# Designing a minibinder for Phytoplasma ribosome recycling factor

The target is ribosome recycling factor from Phytoplasma.

Target sequence: MQDYNQQIEILLKEINEKMNSQIKVMNEKFKYIRTGTANPQILDKVYIEYYNQTQPLRHFSSIYVAEGNQLHIKPFDPNLITNIKTAILKLNIGINPKVENNIIKLIFPKPSEEQRIQLTSKIKQNAEEAKIGIRNIRRQTNEKIKKIKLNQDWETTIIKQIQTIHDKFIKLIDELTNQKIKNY

Starting binder sequence: SDEEIIEELRPELERAIKALAKAGDLSTDSAQKALAKILIENDGVDDEVADKVEDAFEDIVEKFMKEAKKS

Here is the predicted structure of the unmutated complex.
Amino acid sequence: MQDYNQQIEILLKEINEKMNSQIKVMNEKFKYIRTGTANPQILDKVYIEYYNQTQPLRHFSSIYVAEGNQLHIKPFDPNLITNIKTAILKLNIGINPKVENNIIKLIFPKPSEEQRIQLTSKIKQNAEEAKIGIRNIRRQTNEKIKKIKLNQDWETTIIKQIQTIHDKFIKLIDELTNQKIKNY
Amino acid sequence: SDEEIIEELRPELERAIKALAKAGDLSTDSAQKALAKILIENDGVDDEVADKVEDAFEDIVEKFMKEAKKS
């Protein structure tokens, strides 16, 4: 009986880890769905040469979203503005950086209504794929529990615990999805 | 009932998988994407019904993956 308790604790830890991995995969896909808001993560891959060292732009600048559709880059050293503009142009993102008051501004056009509908559909698609993954993990774990042949009361309790974990992750997917869509 | 919803969705599931198989695009990933689209388009499907639909869908995918390998 104590061996089963340890086995069950391991299973419950494993389903949390597997379900969290589904959330991570969904969030990675969400990063690459451009919204009507400016996404600072597109600048994560921008590197600046400074004192013969190449380092990420975020080490030299404050980067933030402004007015919903703009990325503002304020370099800690204004002498870096030209280097930063050049690095951004190399991204080939179709945006011409604009400099005002030592702030580099990237202005992203608002998506059309048709583009917003397509992007929302893609977000909902990725969310449903994550939910399918969450449900698959619950089903597989429930089958493992049933194969152990525990007494009925104990089996029912553990399956309810698995359902509670599942419901937590489904709710989290809905919250993250709504947050992503709200930016349109 | 749950069974009525599953049987209403079954032809749509089969058509989607058959189209993927005919195009040579049927995989675990493409099948899951097709299932997700069908579940989104059918608002009355809660988690319990989705769970049963997903079980039925696995049988359909397995059937058509075997048929795709025969050619």

All structures and outcomes here are computed, and none comes from a measurement.

## Helix 3 and its neighbors on helix 2

Q: Binder A50, on helix 3, rests against target R135. What does A50Q do?

A: Predicted affinity is far lower than for the starting design, which serves as the baseline. The calculation cannot place the binder reliably, so new contacts are unknown. Glutamine may be too long for the space beside R135.

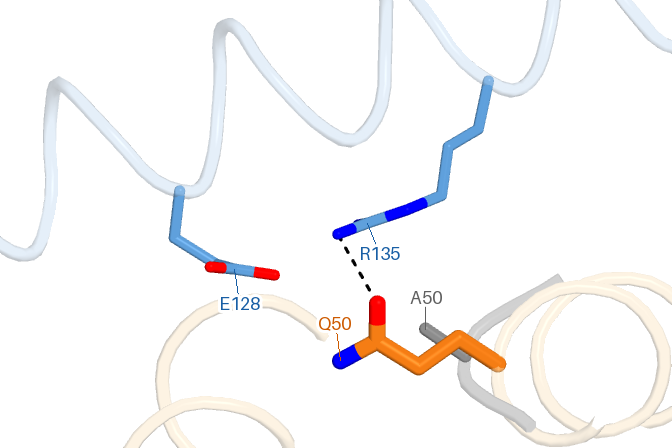
A50Q near target E128 and R135, with the old side chain gray, the new one orange and target residues blue. Throughout, dashed lines are the polar contacts of just the one model drawn; the discussion ignores those that don't recur across predictions.

Q: Binder E54 forms salt bridges with target R135 and R139, touches I132 and R135, and lies near the like-charged E128. How does E54R fare?

A: It is strongly disfavored by the calculation, and no dependable binding mode emerges. A positive side chain is probably repelled by the two target arginines.

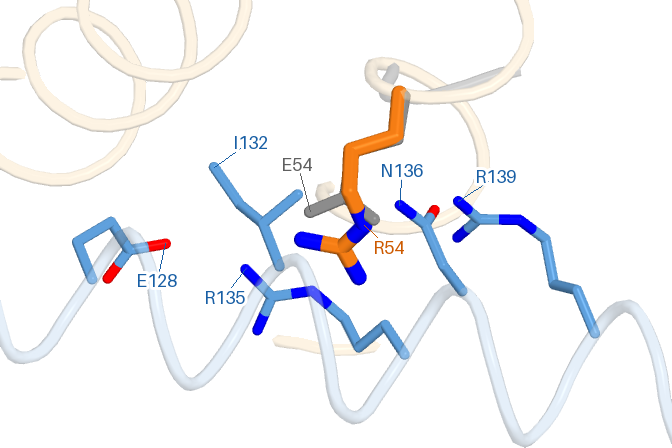
E54R, overlaid on the earlier design's pose, with target E128, R135 and R139.

Q: Binder D47, also on helix 3, pairs with target R135 and sits near the acidic D167. What follows from D47Y?

A: Predicted binding is greatly reduced, and the binder's position becomes uncertain. Loss of the salt bridge, the bulk of the ring, or both could be responsible.

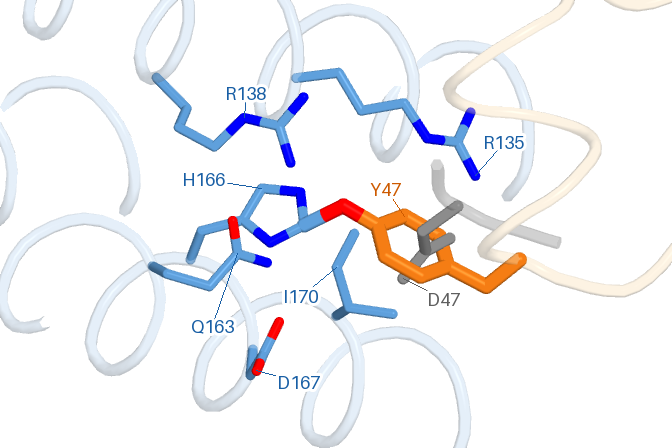
D47Y with target R135, D167 and I170.

Q: On binder helix 2, A36 touches target E128 and E129, while L39 touches E128 and I132. What happens with A36N and L39W together?

A: The pair is predicted to destabilize the complex severely. No convincing arrangement is found. Both substitutions add bulk and may crowd the target helix, but their effects cannot be separated.

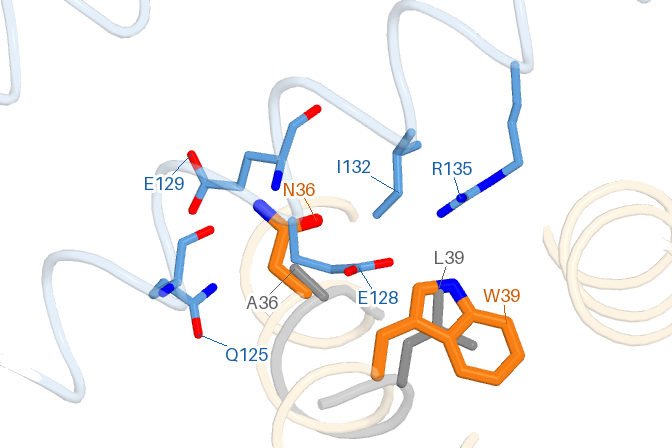
A36N and L39W, overlaid on the earlier design's pose, with target E128, E129 and I132.

Q: Binder L35, on helix 2, leans on target I132, as does binder E54 while pairing with the target arginines. What about L35Y with E54W?

A: This design has much lower predicted affinity. Its placement is unresolved, though two aromatic rings plausibly overfill the space around I132.

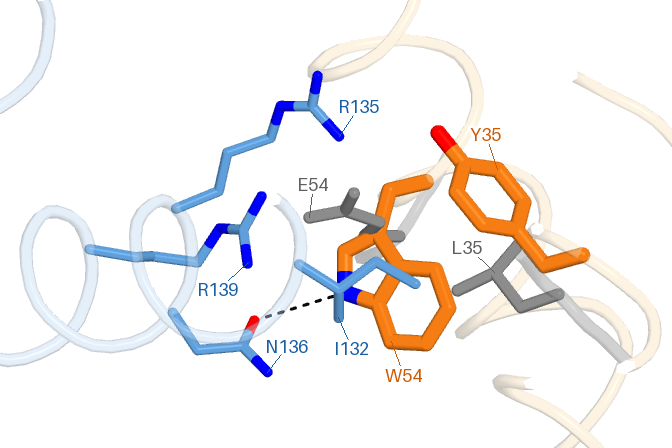
L35Y and E54W with target I132, R135 and R139.

Q: What if E54V alone replaces the binder glutamate that bridges target R135 and R139?

A: Predicted binding is reduced. V54 touches only target R135. Binder D51 trades its salt bridge with target R139 for one with R135, and binder D47 pairs with target K131 but nears the acidic D174. Valine, short and nonpolar, probably leaves the polar groups here without a partner.

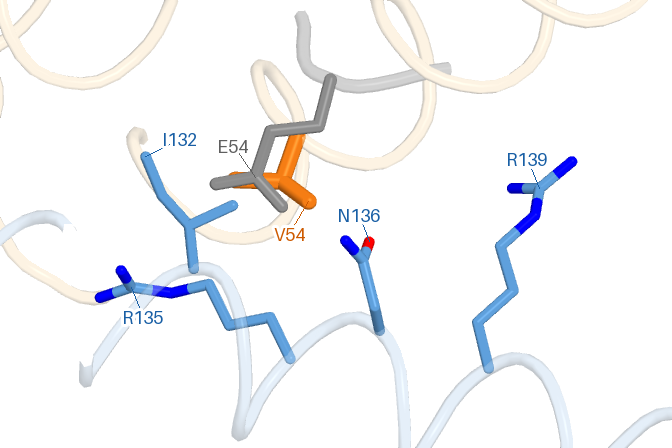
E54V with target I132, R135, N136 and R139.

Q: Binder D47 and A50 both meet target R135, by salt bridge and by packing. How does D47Y combine with A50K?

A: The calculation disfavors the pair, though less heavily than D47Y alone. Lysine may partly compensate, perhaps through attraction to target E128, but there is no trustworthy structure to check this against.

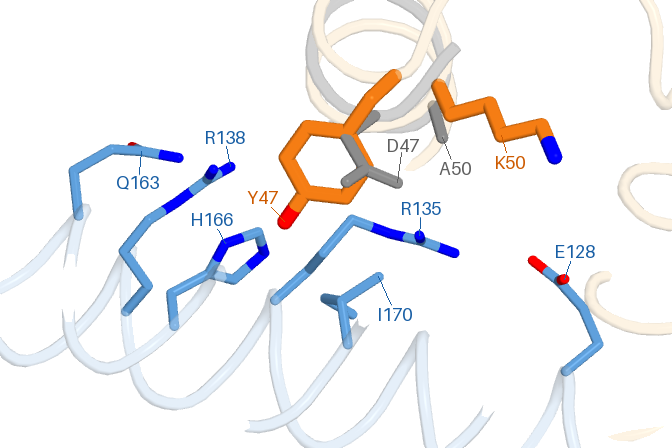
D47Y and A50K, overlaid on the earlier design's pose, with target E128, R135 and I170.

Q: The charge of binder E54 faces target R135, R139 and E128. What does the neutral amide of E54Q do?

A: Predicted affinity is higher, and this design becomes the baseline. Q54 still lies against target I132 and R135, and it forms hydrogen bonds with R135, N136 and the I132 backbone. Elsewhere, binder D47 gains contact with target I170, while binder Q32 loses a hydrogen bond to the target E129 backbone. Glutamine keeps glutamate's reach, can donate hydrogen bonds and avoids repelling E128, which apparently outweighs the lost salt bridges.

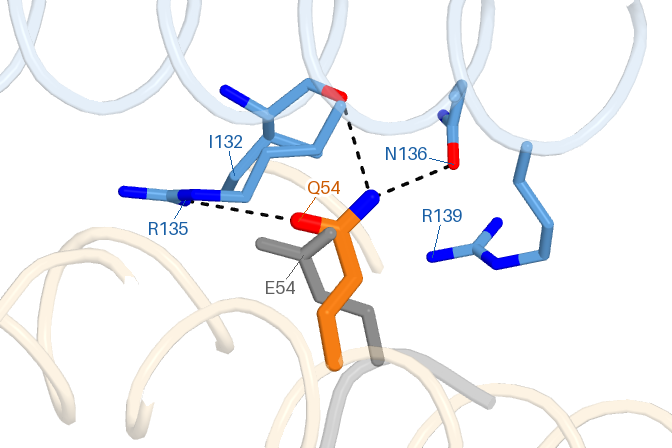
E54Q with target I132, R135, N136 and R139.

## Helix 2, its flanking loops and position 54

Q: Binder I40, on helix 2, sits against target K124, Q125 and E128. What is the effect of I40V?

A: It is predicted to stabilize the complex and joins E54Q in the baseline. V40 touches the same residues, and binder D47 now lies near the like-charged target E128, so the contacts do not explain the gain. A smaller side chain may simply fit more easily.

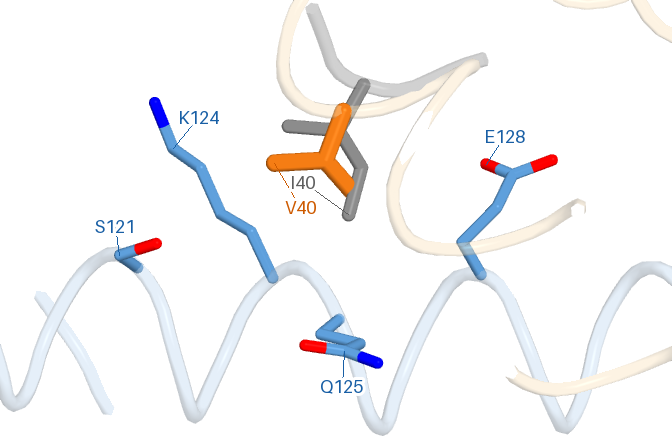
I40V with target K124, Q125 and E128.

Q: Binder S27 lies in a loop with no lasting target contact. Does S27T matter?

A: Predicted binding is essentially unchanged, and the substitution is not kept. Threonine also stays clear of the target, which likely explains the result.

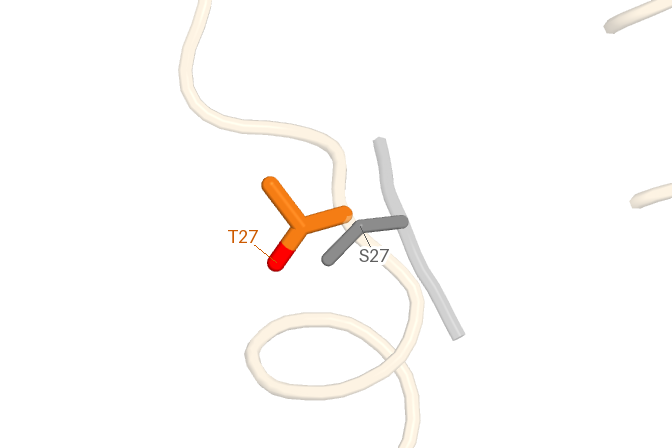
S27T, with no target residue close enough to draw.

Q: Binder L35 touches target I132, and binder Q54 hydrogen-bonds to target I132, R135 and N136. How do L35H and Q54T fare together?

A: Predicted affinity is much lower. H35 still touches I132, but T54 keeps only its packing and hydrogen bond with R135. Binder Q32 and E58 gain hydrogen bonds to the target E129 backbone and N136, respectively. Threonine seems too short to replace glutamine, although the more polar histidine could also contribute.

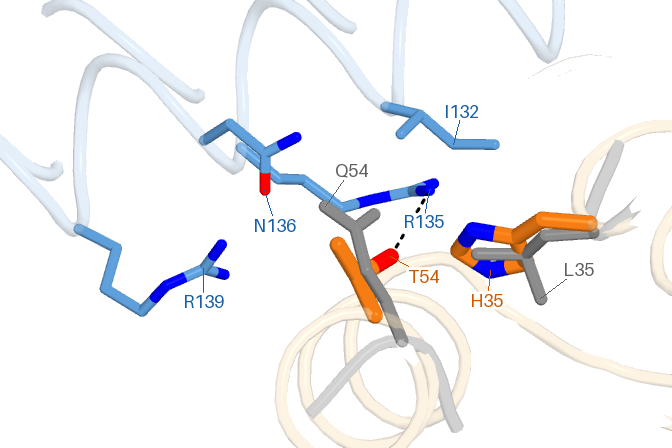
L35H and Q54T with target I132, R135 and N136.

Q: Binder V40 meets target K124, Q125 and E128. What does V40D bring?

A: The calculation strongly disfavors it and gives no reliable docking. Aspartate probably repels E128 and is costly to strip of water where valine packs comfortably.

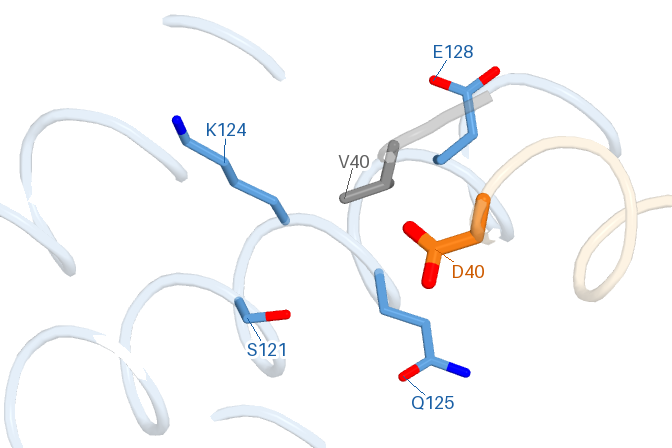
V40D with target K124, Q125 and E128.

Q: Binder G44, in a loop, has no regular partner on the target. What happens with G44D?

A: Predicted affinity stays about level, so the baseline stands. D44 finds no partner either, and its charge is presumably left in solvent.

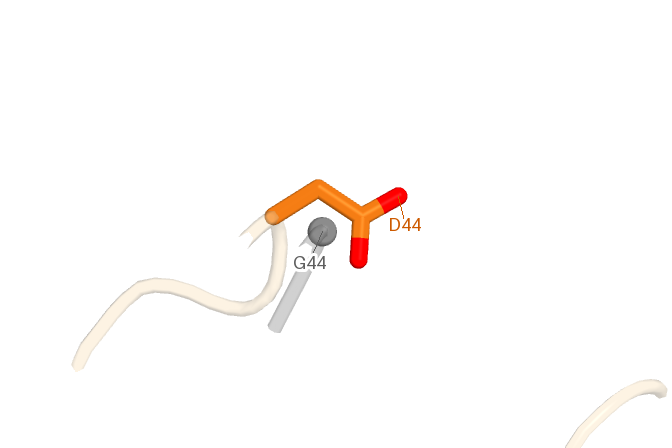
G44D, with no target residue near enough to show.

## Positions facing target E129 and R139

Q: Binder K33, on helix 2, touches target E129 and bonds through its backbone to Q125. Binder D55, on helix 3, forms a salt bridge with target R139. What do K33R and D55L do?

A: They leave predicted binding about the same and are not carried forward. R33 repeats the lysine's contacts, and L55 lies against R139. Binder D47 loses a salt bridge with target K131 but also its closeness to the acidic E128 and D174. Gains and losses may cancel.

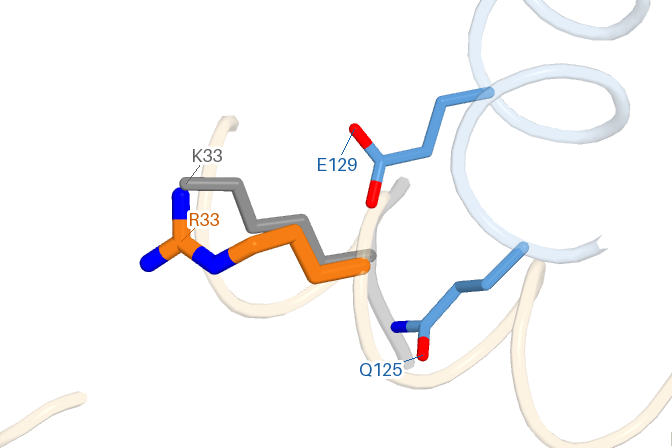
K33R with target Q125 and E129.

Q: Binder Q32, on helix 2, touches target I132. How does Q32L compare?

A: The calculation has no clear preference, and Q32 stays. L32 touches target E129 as well as I132, while binder D47 shifts as in the previous design. The added packing appears to offer little net benefit.

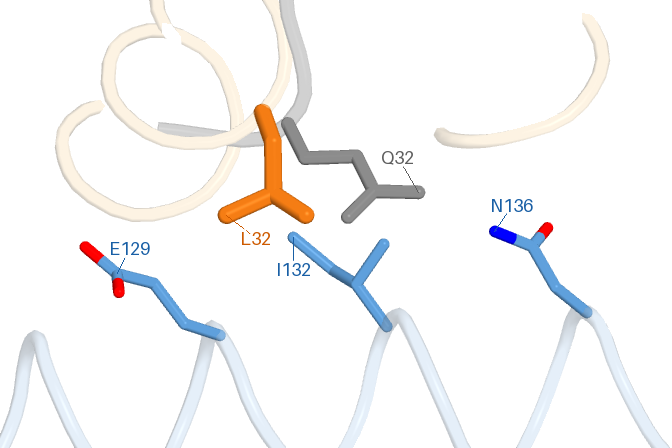
Q32L with target E129, I132 and N136.

Q: Binder Q32 rests on target I132, and binder E58, on helix 3, only grazes target N136 and R139. What comes of Q32T with E58L?

A: Predicted binding is improved, and both substitutions enter the baseline. T32 contacts target E129 and I132, L58 settles against R139, and binder D47 adds packing with target K131. Leucine may suit the hydrocarbon stretch of arginine, but neither substitution is tested alone.

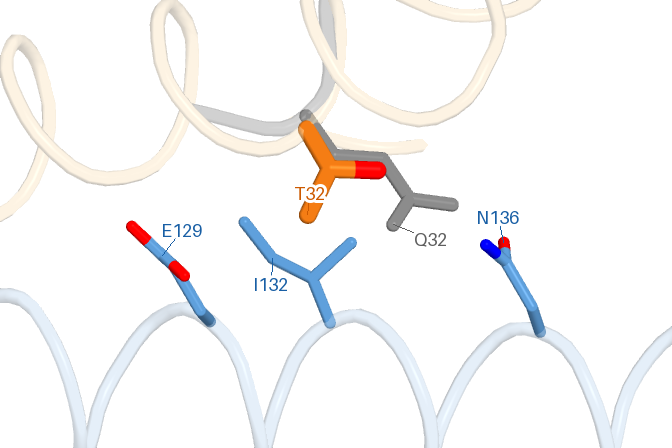
Q32T with target E129, I132 and N136.

Q: Binder A36 lies against target E128 and E129. What is the result of A36Y?

A: It is predicted to destabilize the complex greatly, with no well-defined binding mode. The helices probably approach too closely here to admit a ring.

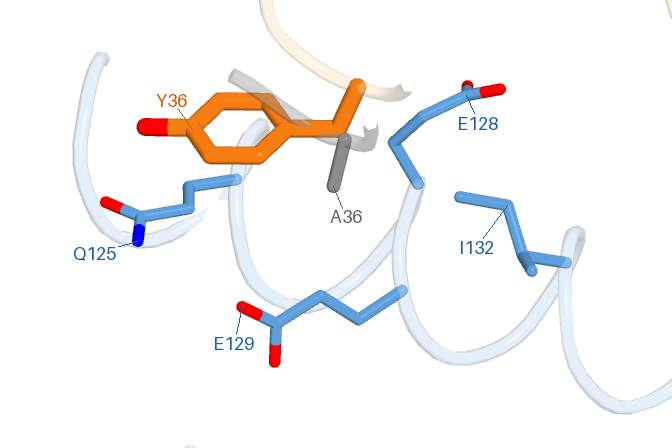
A36Y with target Q125, E128, E129 and I132.

Q: With binder A36 against target E128 and E129, and binder D55 paired with target R139, what do A36L and D55L do?

A: Predicted binding is sharply reduced, and the binder cannot be placed with confidence. Because D55L is tolerated alongside K33R, crowding by L36 is the likelier cause.

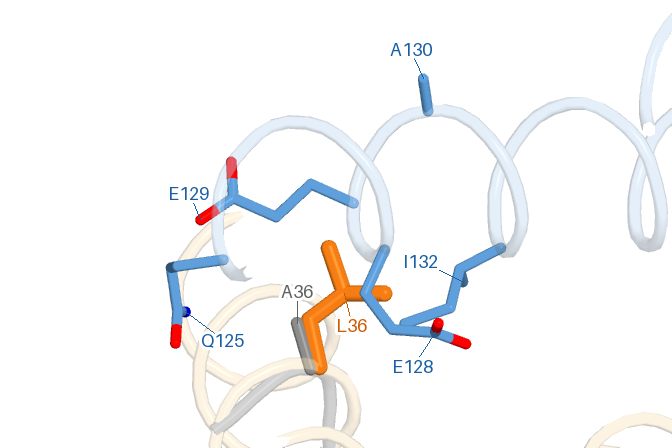
A36L, overlaid on the earlier design's pose, with target E128, E129 and I132.

## The interface as a whole

The best design carries Q32T, I40V, E54Q and E58L. Its predicted affinity is far higher than that of the start, and its interface is modelled with confidence.

Final binder sequence: SDEEIIEELRPELERAIKALAKAGDLSTDSATKALAKILVENDGVDDEVADKVQDAFLDIVEKFMKEAKKS

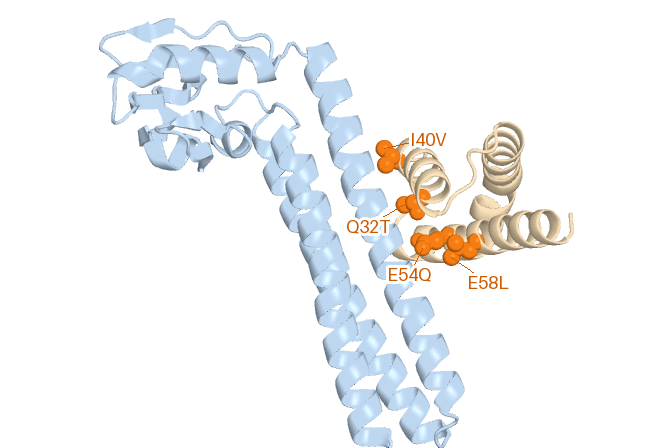
The final complex, with the target pale blue, the binder pale orange and side chains that differ from the start as orange spheres.

On binder helix 2, the predictions favor compact side chains against the target stretch from K124 to I132: alanine at 36, valine at 40, and the retained leucines at 35 and 39, which are only ever replaced alongside another substitution.

On binder helix 3, they favor glutamine at 54, long and neutral, to hydrogen-bond with target I132, R135 and N136. Around it, binder D47, D51 and D55 supply negative charge for target K131, R135, R138 and R139, although D55 appears replaceable. Binder T32 and L58 are favored as a pair, while the loop substitutions tried make little difference.

The predictions argue against enlarging binder A36, placing glutamine at 50 or an acid at 40, using a positive or short side chain at 54, and adding aromatic rings within this closely fitted interface.